The target is a KTSC domain-containing protein from Sphingosinithalassobacter.

Target sequence: MGRLKMPLSLSDIRNVTFYKRIDPQAELLCCEVEMRGRRYFFHERSQIWSRLIRQLETLPGFRRDWRALLAKARGAGRRMVAFERSA

Starting nanobody binder, numbered sequentially rather than by an antibody scheme: QVQLVESGGGLAKPGGSLRLSCVATGTILSLYSAGWYRQAPGKDRELVAEIFPGGATYYADSVKGRFTISRDDAKNAVYLQMSDLKSEDTAVYYCNIARIELRAAFGDDDEYWGQGTRVTVSS

Predicted structure:
Amino acid sequence: MGRLKMPLSLSDIRNVTFYKRIDPQAELLCCEVEMRGRRYFFHERSQIWSRLIRQLETLPGFRRDWRALLAKARGAGRRMVAFERSA
Amino acid sequence: QVQLVESGGGLAKPGGSLRLSCVATGTILSLYSAGWYRQAPGKDRELVAEIFPGGATYYADSVKGRFTISRDDAKNAVYLQMSDLKSEDTAVYYCNIARIELRAAFGDDDEYWGQGTRVTVSS
Repeated sequence: MGRLKMPLSLSDIRNVTFYKRIDPQAELLCCEVEMRGRRYFFHERSQIWSRLIRQLETLPGFRRDWRALLAKARGAGRRMVAFERSA
Repeated sequence: QVQLVESGGGLAKPGGSLRLSCVATGTILSLYSAGWYRQAPGKDRELVAEIFPGGATYYADSVKGRFTISRDDAKNAVYLQMSDLKSEDTAVYYCNIARIELRAAFGDDDEYWGQGTRVTVSS
């Protein structure tokens, strides 16, 4: 098992959360994926962004309206949980 | 080393069908997302269809209901069945395999491309 390199595995994903980070000129759309006790962070300018989103959206119960929901989000962090695996 | 060999392109009439094939060597295809991209003259390359590990699929809106992607892991191959072809489907079609590799702060792709197979749809 490689400590720093691991394939994305949908069955191991516990949480997918979107949020916006403010930079000086524009908001930056970001995604946090929790998998096997670790959190992995992505932003929309990453080359893998589109493939990541397409793959994540195949998760059963994933909120496909997450962009609209994130646009409405208020409060600290302006976060939207798009997927959470139940216990 | 990983190689992707495409076949099945050619000339079709509107309303016709073609089946593209892509055979991978040098890796285990079932570990990868596999897909087909296309590039028409003077246009950017665009994703047509993708099949993920575990079998879930994605299709561009322009091909939904007309194209079907599938994989045969025993043959290490991915296929694109194209039906109800239209002139706007004319392009070079490229096979792609990729998987997202997670690292501390970022992910990246382990990604490979075929050389392309030409599809022409004309009267």

All structures and effects on binding described here are computed estimates, and none has been tested by experiment.

The first variant, Ala104Gly in the binder's CDR3, is predicted to be helpful and becomes the parent sequence. Ala104 only grazes target Leu4 and Tyr40, and glycine is similarly peripheral beside target Arg3, Arg38 and Tyr40. Binder Asn96 and Ile100 lose their contacts with target Arg51, so the contacts do not explain the gain; greater backbone freedom is one possibility.

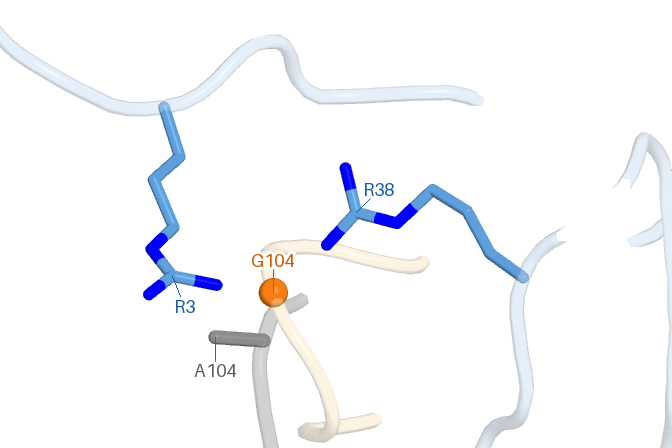
Ala104Gly with target Arg3 and Arg38, showing the old side chain in gray, the new residue in orange and target residues in blue. The close-ups each come from a single predicted structure, whose polar contacts are dashed; the text follows the consensus of the predictions, so the two can differ.

With Phe52Leu+Tyr58Phe+Glu101Lys+Asp108Arg, the modelled interaction gets weaker, and the binder cannot be placed reliably. In the parent sequence, CDR2 residue Phe52 lies against target Arg54, Gln55 and Thr58, and Tyr58 also meets Arg54. Removing the ring at 52 could loosen this patch, while the CDR3 charge reversals may suit a basic site poorly.

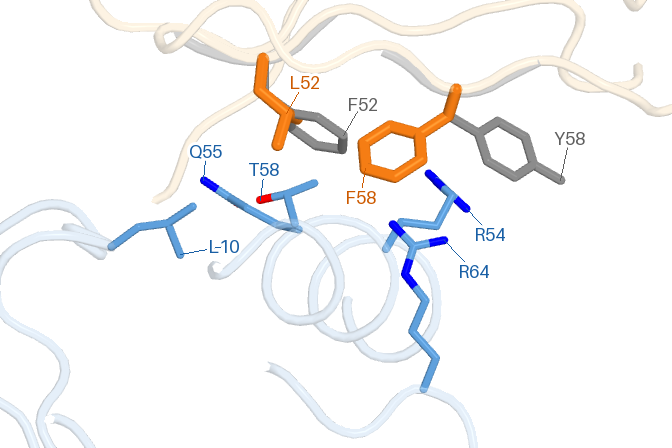
Phe52Leu+Tyr58Phe overlaid on the parent pose, with target Leu10, Arg54, Gln55, Thr58 and Arg64.

Leu102Met, in CDR3, is predicted to be harmful. Both residues form a backbone hydrogen bond with target Met6 and nestle among target Met6, Leu8, Tyr40 and Phe42, but methionine loses leucine's contacts with target Pro7 and Met35. In this sequence context, the branched side chain appears to fill the hydrophobic pocket better.

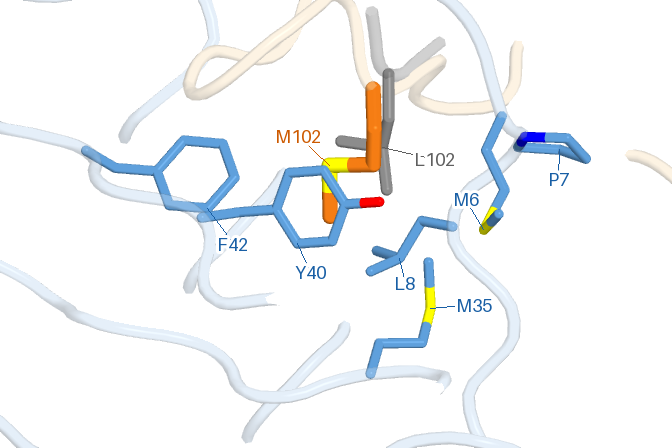
Leu102Met among target Met6, Pro7, Leu8, Met35, Tyr40 and Phe42.

Ala98Gly, also in CDR3, strengthens the modelled interaction and is carried forward. Alanine rests against target Arg51, which glycine hardly reaches. However, binder Asn96 regains its hydrogen bond to that arginine, and binder Ile100 and Asp109 now pack against it, although Leu102 leaves target Pro7. The benefit may come from the neighbouring residues settling around Arg51.

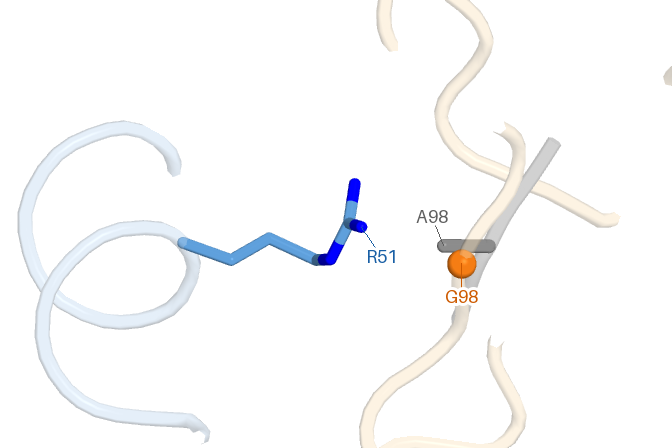
Ala98Gly beside target Arg51.

Asp109Glu is predicted to be harmless but offers no clear gain, so the parent sequence stands. Either acid at this CDR3 position forms a salt bridge with target Arg51, though glutamate gives up contact with target Ile48. Charge seems to matter more here than side-chain length.

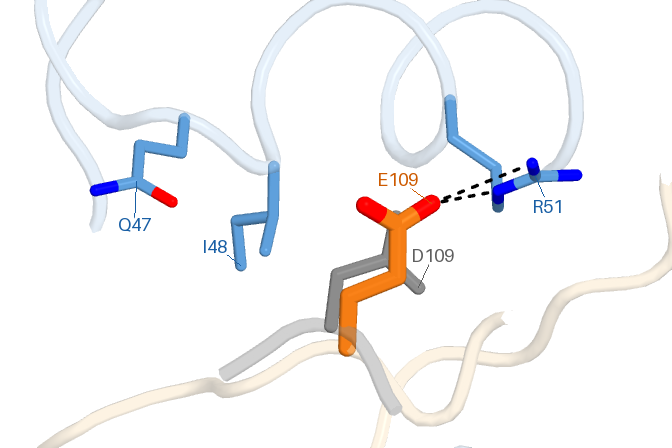
Asp109Glu with target Gln47, Ile48 and Arg51.

Leu31Arg+Gly98Tyr+Glu101Leu+Leu102Met is predicted to be helpful, and all four mutations enter the parent sequence. Tyr98 lies against target Arg51 and hydrogen-bonds to target Gln55, while binder Ser33 and Tyr37 gain hydrogen bonds to Gln55 and Arg51, respectively. Binder Glu50 loses its salt bridge to Arg51.

Met102 now keeps all of leucine's contacts and adds target Val33, suggesting that its fit depends on its surroundings. Leu101 retains target Pro7 but not Lys5, and position 31 in CDR1 makes no lasting contact before or after. Tyr98 is a plausible contributor, but the variant does not separate the mutations' effects.

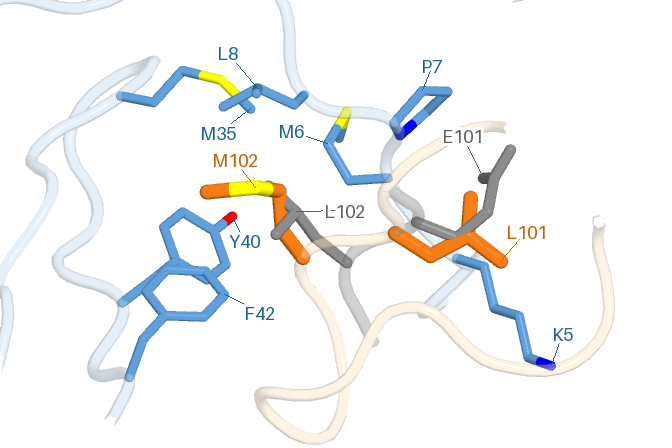
Glu101Leu+Leu102Met with target Lys5, Met6, Pro7, Leu8, Met35, Tyr40 and Phe42.

Ser33Ile+Phe52Val makes the modelled interaction much weaker. In CDR1, isoleucine touches target Gln55 but cannot reproduce serine's hydrogen bond. Valine loses the whole patch that Phe52 covers, at target Arg54, Gln55 and Thr58, probably because it is too short. A new backbone hydrogen bond between binder Ala105 and target Phe41 does not compensate.

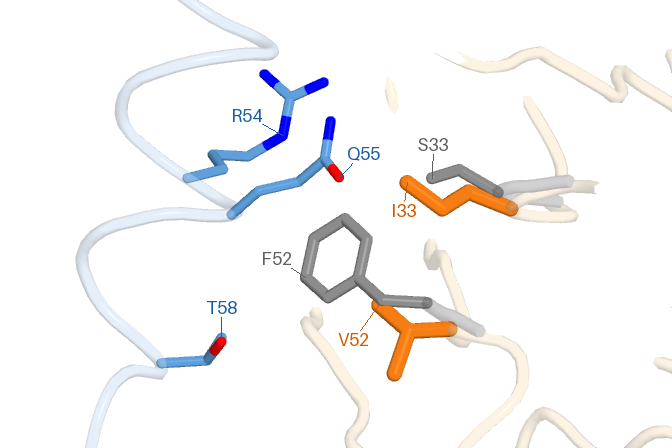
Ser33Ile+Phe52Val facing target Arg54, Gln55 and Thr58.

Asp109Glu, repeated in the current parent sequence, leaves the modelled interaction about the same and is not adopted. Here aspartate pairs with target Lys5, whereas glutamate pairs with target Arg51 and touches Ile48. Exchanging one salt bridge for another appears to be an even trade.

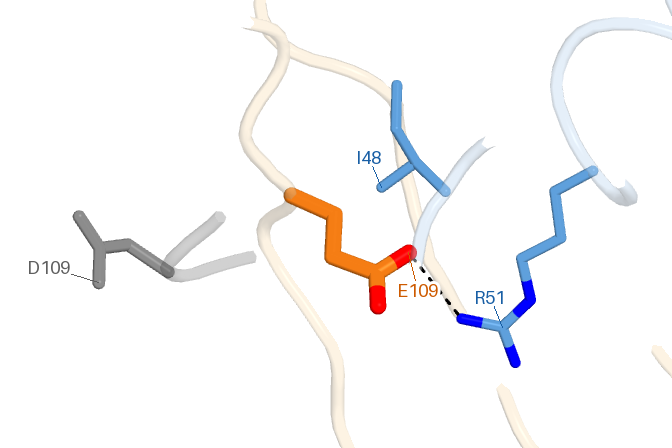
Asp109Glu with target Ile48 and Arg51, the parent overlaid on the variant's pose.

Ser33Asn+Tyr58Phe+Tyr98His+Ala105Val is predicted to be harmful. Asn33 preserves the hydrogen bond to target Gln55, Phe58 stays against target Arg54, and position 105 remains marginal. His98 still meets target Arg51 but lacks tyrosine's bond to Gln55, and binder Asn96 loses its bond to Arg51. These polar losses are a likely explanation, though no mutation is isolated.

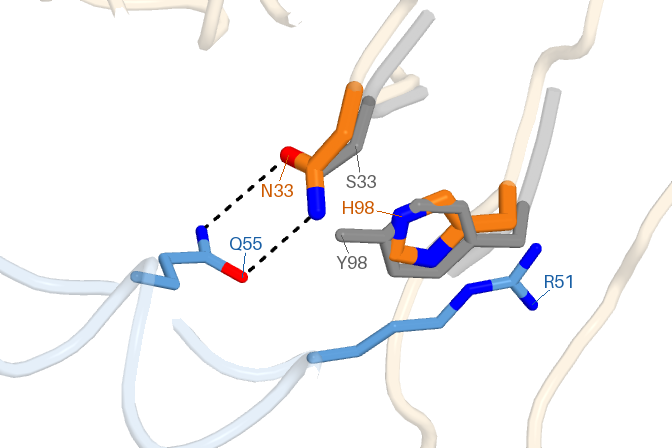
Ser33Asn+Tyr98His with target Arg51 and Gln55.

With Arg103Gly+Asp109Glu, the modelled interaction gets stronger, and this variant becomes the parent sequence. Glu109 again swaps target Lys5 for Arg51 and Ile48. Because that mutation alone makes little difference in the same background, the gain points to Arg103Gly, by itself or together with Glu109. Arg103 lies against target Lys5, whereas glycine only brushes target Tyr40, so the mutation may relieve repulsion between positive charges. It may also let CDR3 adjust, as the backbone of binder Phe106 gains a hydrogen bond to target Ser46.

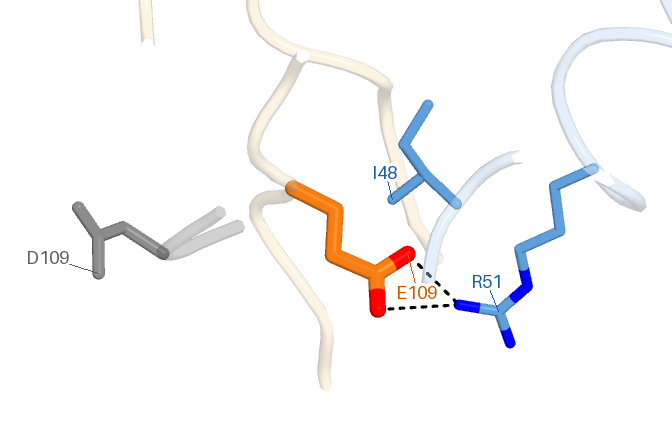
Asp109Glu beside target Ile48 and Arg51, with the parent superimposed on the variant's pose.

Glu111Tyr, near the end of CDR3, is predicted to be harmful. Glutamate forms a salt bridge with target Arg51, while the neutral tyrosine makes only glancing contact. The arginine appears to favor an acid here even with binder Glu109 already nearby.

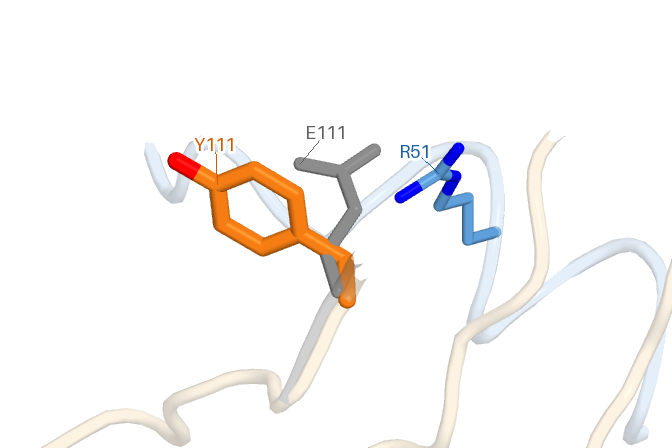
Glu111Tyr beside target Arg51.

Glu50Pro+Tyr58Leu+Met102Trp+Gly107Leu is predicted to be very harmful and yields no dependable binding geometry. Proline removes the charge that pairs with target Arg54 and could distort the binder's strand, while Leu58 removes a ring from the same arginine. Tryptophan may overfill the pocket that holds Met102, and Leu107 may crowd target Phe42, Ser46 and Ile48. Any of these could contribute.

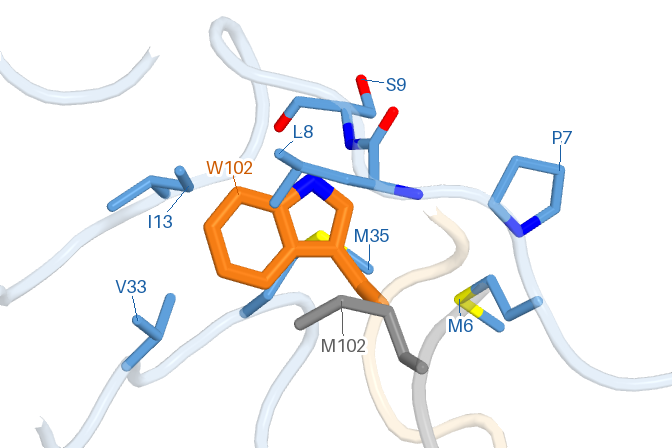
Met102Trp overlaid on the parent pose, with target Met6, Pro7, Leu8, Ser9, Ile13, Val33 and Met35.

Glu50Gln alone makes the modelled interaction much weaker, leaving the binder's placement uncertain. In the parent sequence, this CDR2 glutamate forms a salt bridge with target Arg54. Glutamine has nearly the same shape but no charge, which suggests that the ion pair is an important anchor.

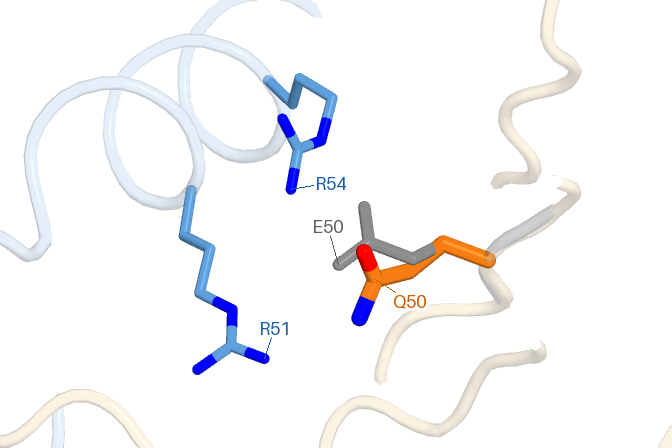
Glu50Gln overlaid on the parent pose, with target Arg51 and Arg54.

Asn96Met+Arg99Asp+Ile100Trp+Gly107Phe is predicted to be strongly harmful, and its contacts cannot be assigned with confidence. In the parent sequence, Asn96 hydrogen-bonds to target Arg51 and Arg99 rests on target Pro7. Ile100 pairs with the backbone of target Leu8 and fits among Leu8, Arg51 and Leu52. Large rings at 100 and 107 may disrupt this close fit, and methionine lacks the amide of Asn96.

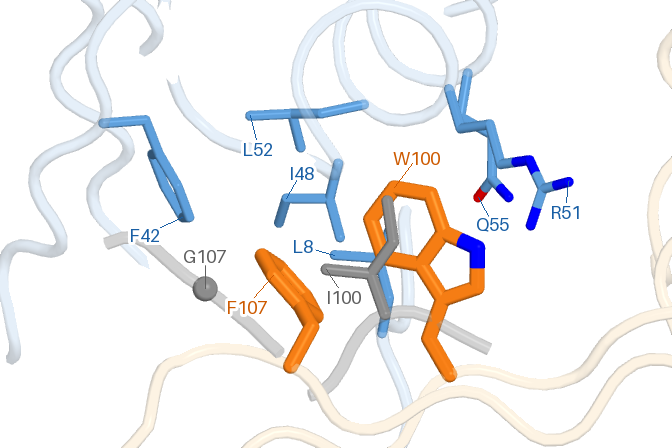
Ile100Trp+Gly107Phe with target Leu8, Phe42, Ile48, Arg51, Leu52 and Gln55.

Tyr98Ile greatly weakens the modelled interaction. Isoleucine still touches target Arg51 but cannot hydrogen-bond to target Gln55. Arg51 also loses its packing with binder Ile100 and its salt bridge with binder Glu109. Tyrosine thus seems both to link neighbouring turns of the target helix and to organize the contacts around the arginine.

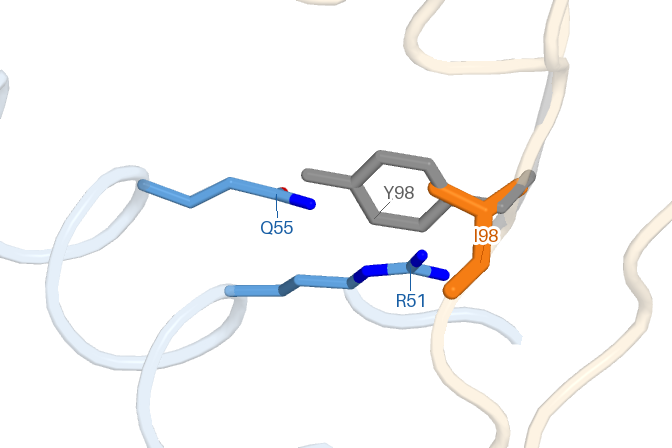
Tyr98Ile with target Arg51 and Gln55.

Tyr98Phe+Gly107Ala is predicted to be harmful. Phenylalanine keeps a ring against target Arg51, but target Gln55 loses its hydrogen bonds from binder positions 98 and 33. Ala107 gains packing against target Phe42 and Ile48, while binder Ile100 and Phe106 lose contact with target Arg51 and His43, respectively. A role for the missing hydroxyl agrees with the other replacements of Tyr98, although the added methyl at 107 may also displace the loop.

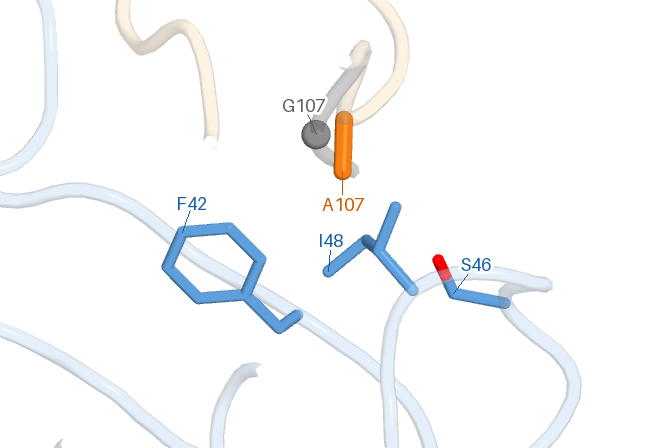
Gly107Ala with target Phe42, Ser46 and Ile48.

Phe52Met+Tyr58Phe is predicted to be harmless, and the parent sequence is retained. Methionine covers target Arg54, Gln55 and Thr58 as phenylalanine does, and Phe58 remains against Arg54. Position 52 therefore appears to need nonpolar reach more than aromaticity, and the hydroxyl at 58 seems dispensable.

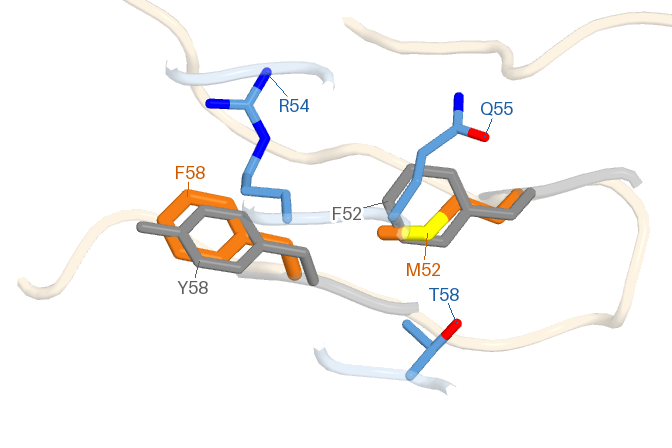
Phe52Met+Tyr58Phe facing target Arg54, Gln55 and Thr58.

Phe106Glu leaves the modelled interaction essentially unchanged and is not carried forward. The ring's contacts with target Phe41, Phe42 and His43 disappear, but the backbone hydrogen bond to target Ser46 persists. This CDR3 position may contribute mainly through its backbone, or the added negative charge may offset the lost packing.

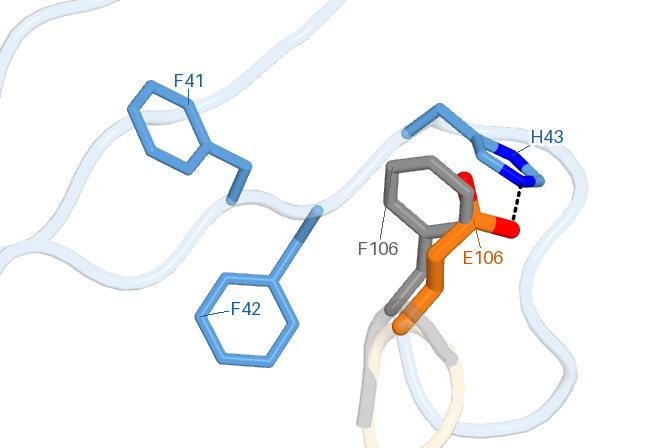
Phe106Glu with target Phe41, Phe42 and His43.

With Phe52Pro+Arg99Ser+Gly104Ser+Asp108Phe, the modelled interaction gets far weaker. Pro52 no longer engages the target helix, Ser99 scarcely reaches target Pro7, and Ser104 has no stable partner. Phe108 replaces a salt bridge to target Lys5 with simple packing, and binder Phe106 loses its bond to target Ser46. The loss at 52 resembles that in the valine-containing variant, but the CDR3 mutations may share responsibility.

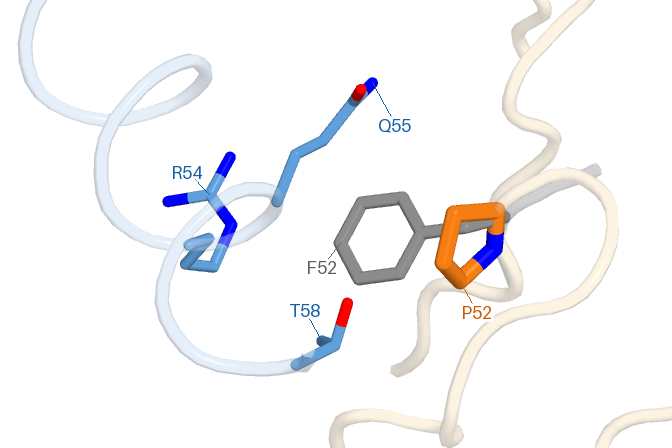
Phe52Pro facing target Arg54, Gln55 and Thr58.

The best design overall is the parent sequence established by Arg103Gly+Asp109Glu. It differs from the start by Leu31Arg+Ala98Tyr+Glu101Leu+Leu102Met+Arg103Gly+Ala104Gly+Asp109Glu. Its modelled interaction is far stronger than that of the starting nanobody, and its interface is predicted with confidence.

Final sequence: QVQLVESGGGLAKPGGSLRLSCVATGTILSRYSAGWYRQAPGKDRELVAEIFPGGATYYADSVKGRFTISRDDAKNAVYLQMSDLKSEDTAVYYCNIYRILMGGAFGDEDEYWGQGTRVTVSS

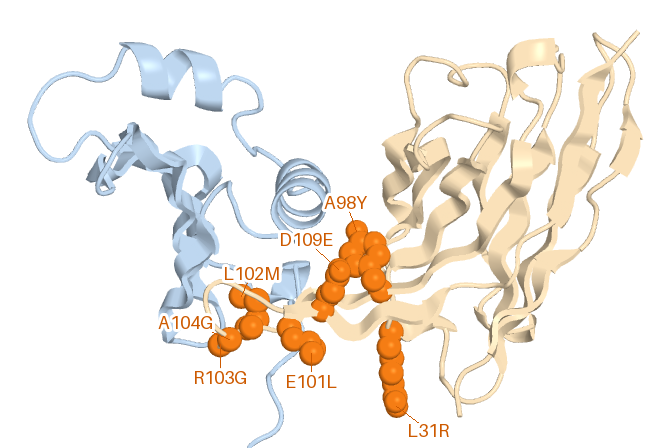
The final complex, with the target in pale blue, the binder in pale orange and side chains that differ from the start as orange spheres.

The predictions favor a binder that meets the basic face of the target helix with acids and hydrogen-bonding groups. Binder Glu50 pairs with target Arg54, while Glu111 and Glu109 pair with target Arg51, supported by binder Tyr37 and Asn96. Tyrosine is favored at 98, where its ring meets Arg51 and its hydroxyl joins binder Ser33 in bonding to target Gln55. Position 52 calls for a long nonpolar side chain, phenylalanine or methionine, and either tyrosine or phenylalanine serves at 58.

Beside the helix, the favored CDR3 pairs its backbone at 100 and 102 with target Leu8 and Met6. It fills the adjoining hydrophobic surface with isoleucine at 100 and, depending on context, methionine or leucine at 102. Glycine is preferred at 103 and 104, whereas 106 tolerates a very different side chain. The predictions argue against neutralizing position 50 or 111, replacing Tyr98, or keeping a positive charge at 103 near target Lys5. On the less direct evidence of combined mutations, they also disfavor short side chains at 52, tryptophan at 100 or 102, and added bulk at 107.